The target was an HPt domain-containing protein from Eubacteriales.

Target sequence: MQRTDRAAFGISDFYEAVGGDLDEVIDRLEDLDMVKENLLDFSEDTAYAELTENLRKNDSKDAFRAAHTLKGICYTFGIGRLGDSAAAICEELRRGAFPTGEMTERLTKEYDLVIRAIGRLRDGR

Starting nanobody (VHH), numbered sequentially along the chain: QVQLVESGGGSVQAGGSLRLSCAASGTIDDLGIVGWFRQAPGKEREGVAALLIHLGKTYYADSVKGRFTVSLDNAKNTVYLQMNSLKPEDTALYYCAAVRLRRTSRGRRGVYEYWGQGTQVTVSA

This is the structural model for those sequences.
Amino acid sequence: MQRTDRAAFGISDFYEAVGGDLDEVIDRLEDLDMVKENLLDFSEDTAYAELTENLRKNDSKDAFRAAHTLKGICYTFGIGRLGDSAAAICEELRRGAFPTGEMTERLTKEYDLVIRAIGRLRDGR
Amino acid sequence: QVQLVESGGGSVQAGGSLRLSCAASGTIDDLGIVGWFRQAPGKEREGVAALLIHLGKTYYADSVKGRFTVSLDNAKNTVYLQMNSLKPEDTALYYCAAVRLRRTSRGRRGVYEYWGQGTQVTVSA
Repeated sequence: MQRTDRAAFGISDFYEAVGGDLDEVIDRLEDLDMVKENLLDFSEDTAYAELTENLRKNDSKDAFRAAHTLKGICYTFGIGRLGDSAAAICEELRRGAFPTGEMTERLTKEYDLVIRAIGRLRDGR
Repeated sequence: QVQLVESGGGSVQAGGSLRLSCAASGTIDDLGIVGWFRQAPGKEREGVAALLIHLGKTYYADSVKGRFTVSLDNAKNTVYLQMNSLKPEDTALYYCAAVRLRRTSRGRRGVYEYWGQGTQVTVSA
């Protein structure tokens, strides 16, 4: 017996993969094509790269700005897990502390998860 | 805990310009979207423009594309709506509204939670 469920990876599959809520995002932005376009563009956004570079440089001000931007983008598009890891780093920097290695490892793992899911969305599989 | 105050409305002849301001105060750190809305007499409120704060991207209703421009002044926590080439059909009460980004926003799905009191725009022929 053979299942014939789906043949392609769609936007609903993306949100399941990243632990998001598609309906919440649609209510917020009102345009599914706009949401998909911005998700595909996310891999070209610089906030993650800026965060990691400024943490390496011990530039807490610019690291905070990058973490806050990454959090905001993630929450705007319902990417809650990555958003949470950015929010945690944001709070440490607000307190005048730098994130632990465990926190930055989590950020990287969640970012890689999102980027892989975006790749699947772009390819349709 | 967020206050939005519109200003800049007034009367203008067709072809003229106005700039509306939406000044935000309070706990504005996690606002993610600012929208402009309008309501003409006897009509339903309609979306005019939106700004995705962390992406810096703007979206417009078809009826205003090319004539209206949204911008943000972060230093003043103020969003502007520049309205050019005004038409009598643009006559309405204009509101700014904002979405607070939350991890657990399911109960407030995509809802513009904060609203200004509105500013009147009147365009005469």

All structures and effects on binding described here came from prediction rather than laboratory measurement.

The first round made the change G32Q in the binder's CDR1, where Gly32 had no steady contact with the target. The change deserved a look because it was predicted to impair binding severely. The variant could not be placed on the target with confidence, so the contacts offered no explanation. The starting design remained the reference, the best design so far and the basis for the next change.

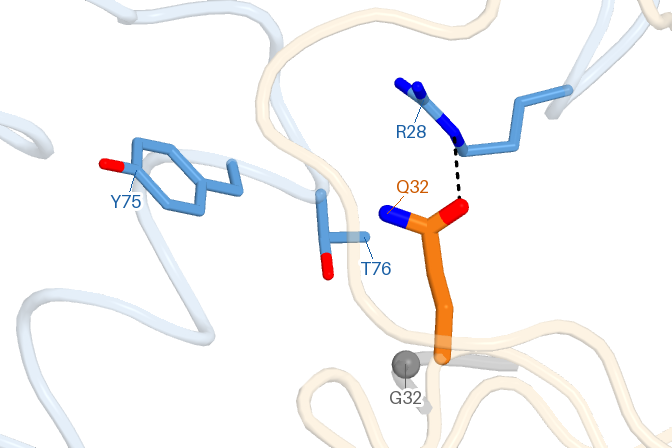
G32Q, with the old residue in gray, the new side chain in orange and the target's Arg28, Tyr75 and Thr76 in blue. Each close-up shows one of several predicted models, with close polar atoms joined by dashes; only those that persist from model to model count as bonds in the text.

Round 2 tried K57S in CDR2. Lys57 formed a hydrogen bond with the target's Asn38 and a salt bridge with its Asp41. The change rendered the binder far less potent in the prediction and was dropped. Ser57 kept the hydrogen bond, but a short, neutral side chain could not replace the charge pairing with Asp41, which was the likely cost. Contacts also shifted elsewhere: the binder's Ile33 and Leu52 reached the target's Thr76, while its Leu101 lost Tyr75 and Thr76.

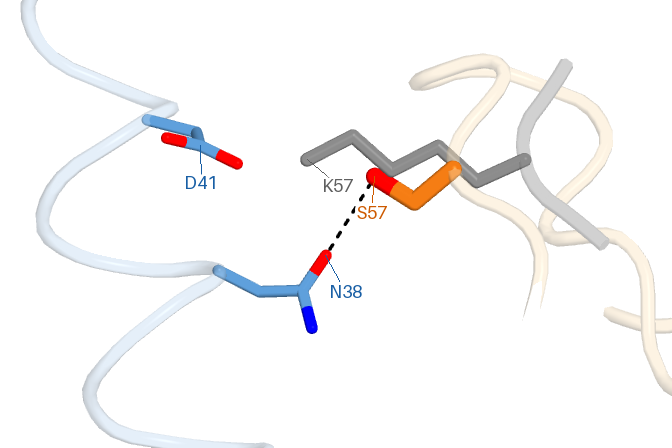
K57S beside the target's Asn38 and Asp41.

Round 3 introduced L101W in CDR3, where Leu101 nestled among the target's Arg28, Gly72, Tyr75 and Thr76. This change was expected to weaken the complex greatly. No reliable binding arrangement emerged, and leucine stayed. A plausible reading was that the large, rigid indole ring did not fit a space that suited leucine.

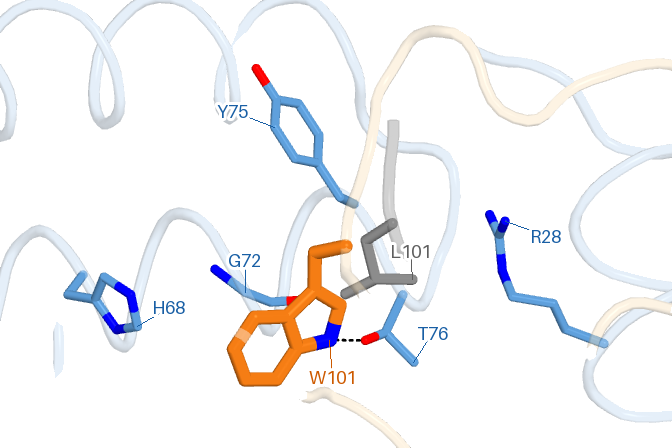
L101W with the target's Arg28, His68, Gly72, Tyr75 and Thr76.

Round 4 tested S105T at a CDR3 position with no consistent target contact. One would have expected this variant to bind about as tightly as the reference. Thr105 made no lasting contact either, so its extra methyl group presumably had nothing to act on. Serine was retained.

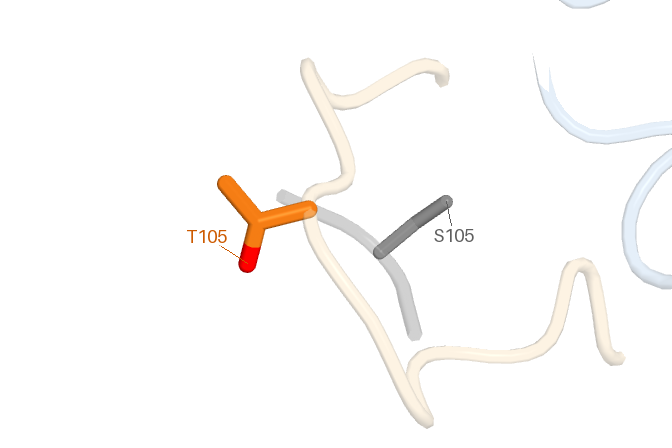
S105T, with the old binder laid onto the new pose and no target residue close enough to draw.

Round 5 reversed a charge in CDR3 with R100E. Arg100 had no stable contact with the target. The change merited attention because it impaired predicted binding, and it was discarded. Glu100 also stayed clear of the target, but the binder lost its Asp29 salt bridge to the target's Arg94 and its Arg109 contact with the target's Asp27. The effect may have been indirect, through the shape of the loop or an unfavorable charge near a rather acidic surface.

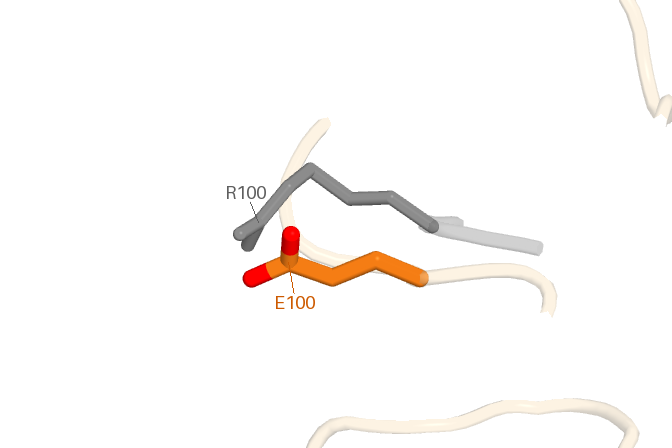
R100E, with no target residue near enough to be shown.

Round 6 made V99Y in CDR3, where Val99 rested against the target's Arg28. The change made the binder less potent as modelled, so valine stayed. Tyr99 still met Arg28 but found no new partner, and the salt bridge from the binder's Asp29 to the target's Arg94 again disappeared. The added bulk may have nudged the binder out of position without offering anything in return.

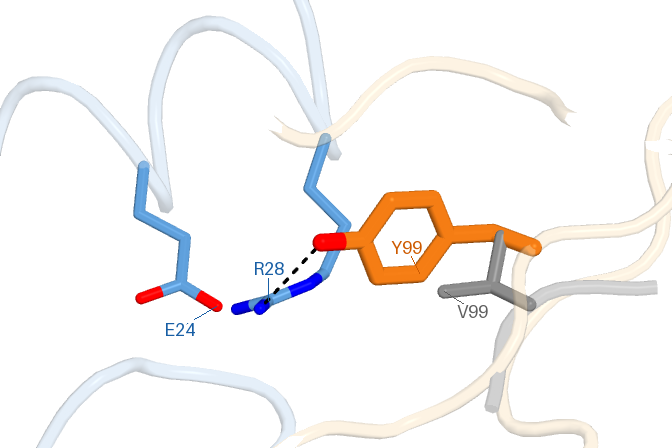
V99Y near the target's Glu24 and Arg28.

Round 7 turned to CDR2 with H54F. His54 lay against the target's Gly72. This change was expected to strengthen the complex, and the variant became the reference. Phe54 kept Gly72 and extended to the target's His68 and Thr69. Glycine leaves an open patch on a helix, which a larger, less polar ring probably covered better. The bridge from the binder's Asp29 to the target's Arg94 was lost here too, suggesting that it was dispensable.

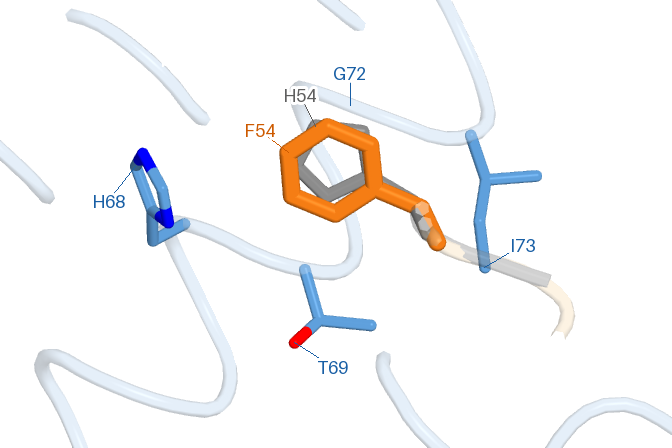
H54F with the target's His68, Thr69, Gly72 and Ile73.

Round 8 applied F54G, removing the ring that contacted the target's His68, Thr69 and Gly72. The variant would have been expected to bind far more weakly than the reference. Its position on the target was too uncertain to interpret, but the result fitted the idea that a ring here anchored CDR2. Phe54 was kept.

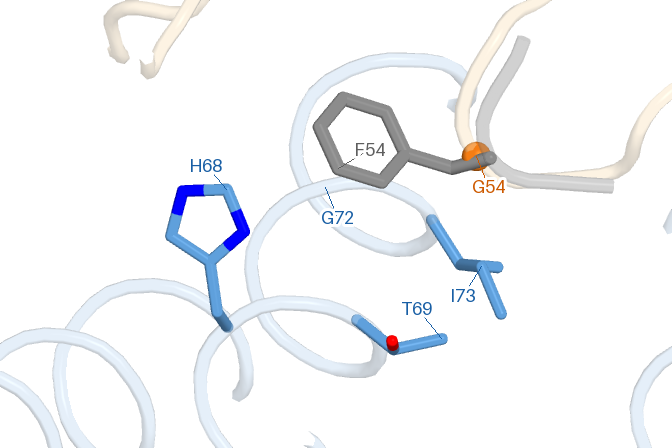
F54G against the target's His68, Thr69, Gly72 and Ile73.

Round 9 tried T104G in CDR3, where Thr104 had no persistent target contact. The change was of interest because it left predicted binding about where it was. Gly104 likewise formed no regular contact, so the side chain apparently contributed little. The reference stood.

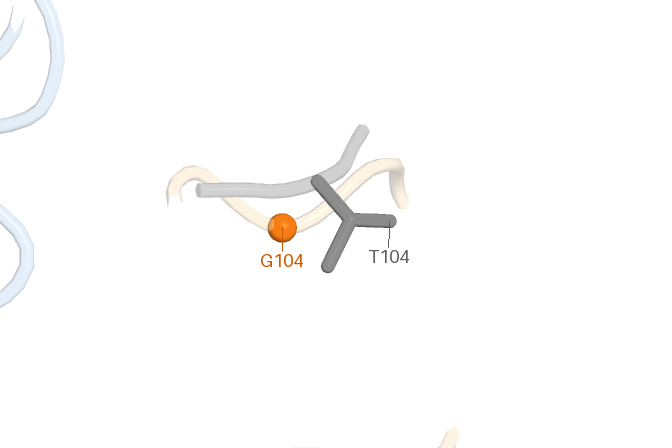
T104G, with no target residue within drawing range.

Round 10 combined L52N/F54Q/Y59F, all in CDR2. Leu52 touched the target's Met34 and Phe77, Phe54 covered His68, Thr69 and Gly72, and Tyr59 leaned on Met34 while hydrogen bonding to Asn38. Together the changes rendered the binder far less potent in the prediction, and none was kept. No dependable complex was obtained. Two nonpolar side chains had become polar amides and a hydrogen-bonding hydroxyl had gone. Any of these could have mattered, and their effects could not be separated.

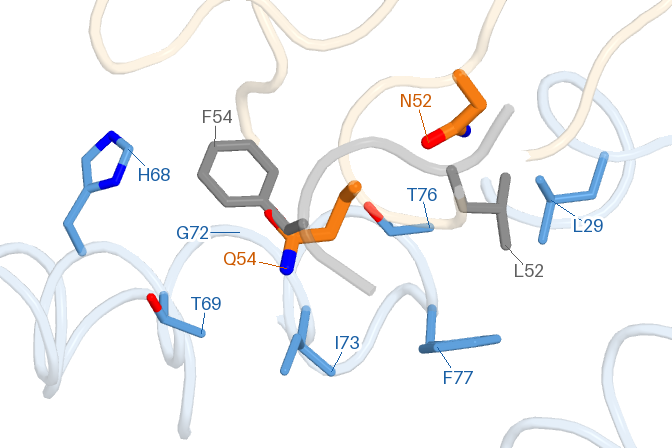
F54Q and L52N with the target's Leu29, His68, Thr69, Gly72, Ile73, Thr76 and Phe77.

Round 11 combined I33V/F54H/R100P across the three CDRs. Ile33 contacted the target's Arg28 and Thr76, Phe54 still lay over His68, Thr69 and Gly72, and Arg100 had no regular partner. The set was expected to weaken the complex greatly and was dropped. Again the binder had no trustworthy placement. Histidine at 54 had supported a complex in the starting design, so that reversion seemed unlikely to be the whole cause. Shortening Ile33 or constraining CDR3 with proline may have contributed.

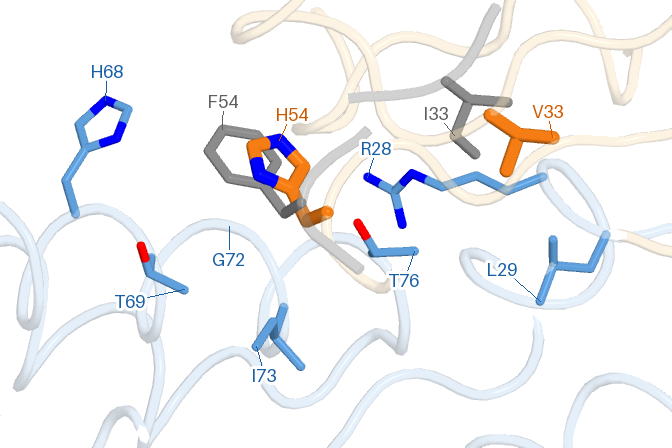
F54H and I33V with the target's Arg28, Leu29, His68, Thr69, Gly72, Ile73 and Thr76.

Round 12 made L55V in CDR2, where Leu55 sat against the target's hydrophobic Ile73 and Phe77. One would have expected this variant to bind more tightly, and it became the reference. Val55 kept both partners, while the binder's Val99 lost touch with the target's Arg28. The contacts did not explain the gain, although a shorter, less flexible side chain may have fitted the patch more neatly.

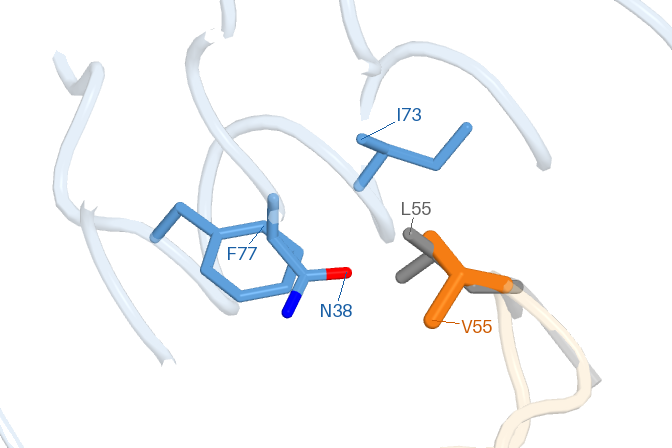
L55V beside the target's Asn38, Ile73 and Phe77.

Round 13 tested Y59H in CDR2. Tyr59 contacted the target's Met34 and hydrogen bonded to its Asn38. The change was notable for impairing predicted binding, and tyrosine stayed. His59 still touched Met34 but lost the hydrogen bond, probably because the shorter side chain could not reach as far as the tyrosine hydroxyl.

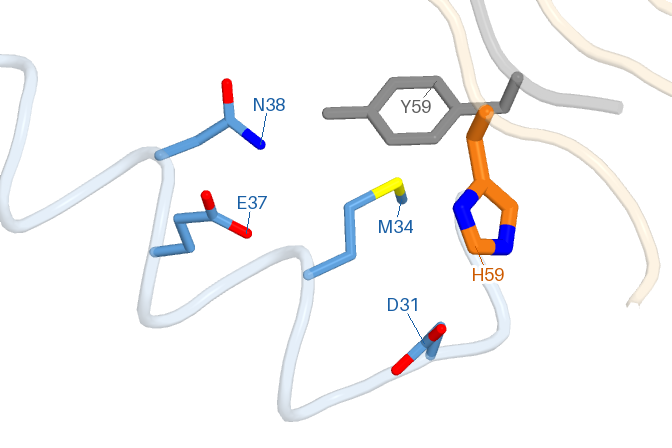
Y59H with the target's Asp31, Met34, Glu37 and Asn38.

Round 14 returned to T104G on the current reference, in which Thr104 touched the target's Gly80. The change rendered the binder neither more nor less potent in the prediction and was not adopted. Gly104 gave up Gly80 and only grazed the target's Glu24, suggesting that the threonine contact had been worth little.

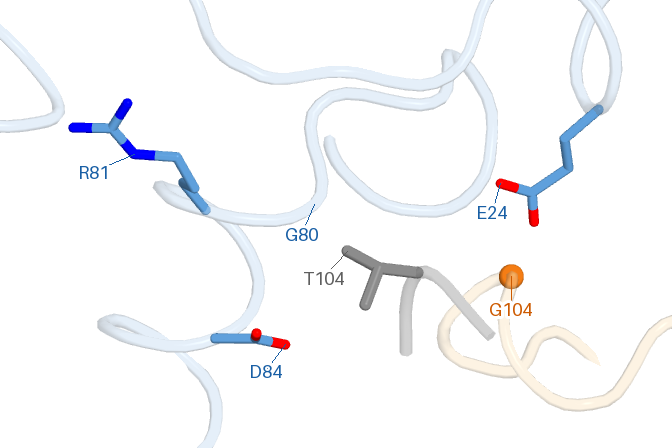
T104G with the target's Glu24, Gly80, Arg81 and Asp84.

Round 15 introduced R103P in CDR3. Arg103 lay along the target's Tyr75 and Asp84 and formed a salt bridge with the latter. The change was expected to leave the complex essentially unchanged. Pro103 merely brushed those residues and could form no salt bridge. Either that pairing added little, as is common for charges exposed to water, or a stiffer loop compensated. Arginine remained in the reference.

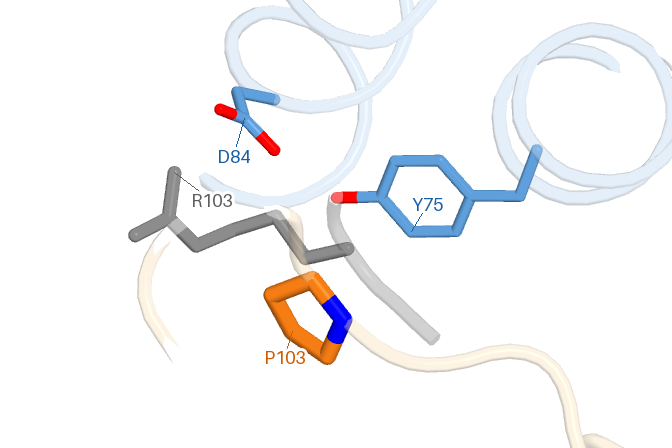
R103P next to the target's Tyr75 and Asp84.

Round 16 combined G32Q/T104G/E113D. Gly32 in CDR1 and Glu113 in CDR3 had no steady target contacts, while Thr104 touched the target's Gly80. The variant would have been expected to bind more tightly than the reference, and all three changes were kept. Gln32 lightly touched the target's Arg28, Tyr75 and Thr76, the backbone of Gly104 hydrogen bonded to Glu24, and Asp113 stayed out of contact. The binder's Leu101 moved from the target's Gly72 and Thr76 to His68 and Lys71, and its Asp30 lost a salt bridge to Lys71.

These shifts suggested that CDR3 had settled differently, but no single change could be credited. G32Q alone had fared very badly on the starting design and T104G alone had twice been neutral, so their effects apparently depended on the surrounding sequence.

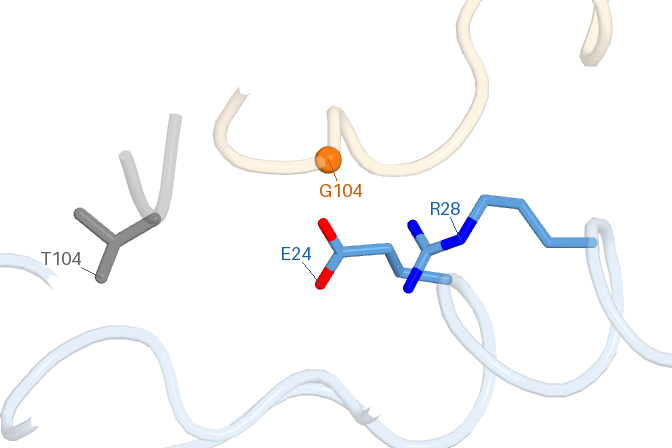
T104G near the target's Glu24 and Arg28, with the old binder laid onto the new pose.

That variant was the best design overall. It carried G32Q/H54F/L55V/T104G/E113D and was predicted to bind far better than the start, with a confidently modelled interface.

Final sequence: QVQLVESGGGSVQAGGSLRLSCAASGTIDDLQIVGWFRQAPGKEREGVAALLIFVGKTYYADSVKGRFTVSLDNAKNTVYLQMNSLKPEDTALYYCAAVRLRRGSRGRRGVYDYWGQGTQVTVSA

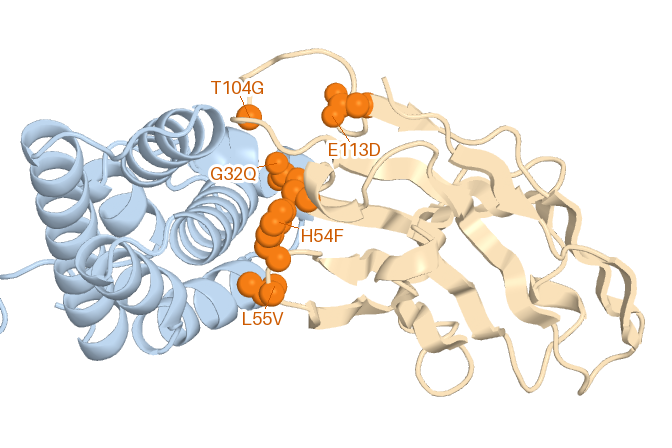
The whole final complex, with the target in pale blue, the binder in pale orange and the side chains that differ from the start as orange spheres.

The predictions favored a binder whose CDR2 covered the target's helical face with nonpolar side chains: an aromatic ring at 54 over His68, Thr69, Gly72 and Ile73, a compact valine at 55 against Ile73 and Phe77, and leucine at 52 beside Phe77. Next to this patch they favored polar groups with enough reach, namely Lys57 for the target's Asn38 and Asp41, and Tyr59 for its Met34 and Asn38.

In CDR3, they preferred a medium-sized aliphatic residue at 101, which ended up against the target's His68, Lys71 and Tyr75. The final loop also offered the backbone of residues 104 and 105 to the target's Glu24 and paired Arg106 with its Asp21 and Asp23, although the value of those contacts was never isolated. Positions 103 to 105 tolerated the single changes tried.

The predictions argued against bulky aromatics at the binder's 99 and 101, an acidic residue at 100, removal of the ring at 54, and shorter replacements for Lys57 or Tyr59. They favored glutamine at 32 only in the company of the other changes in the final design.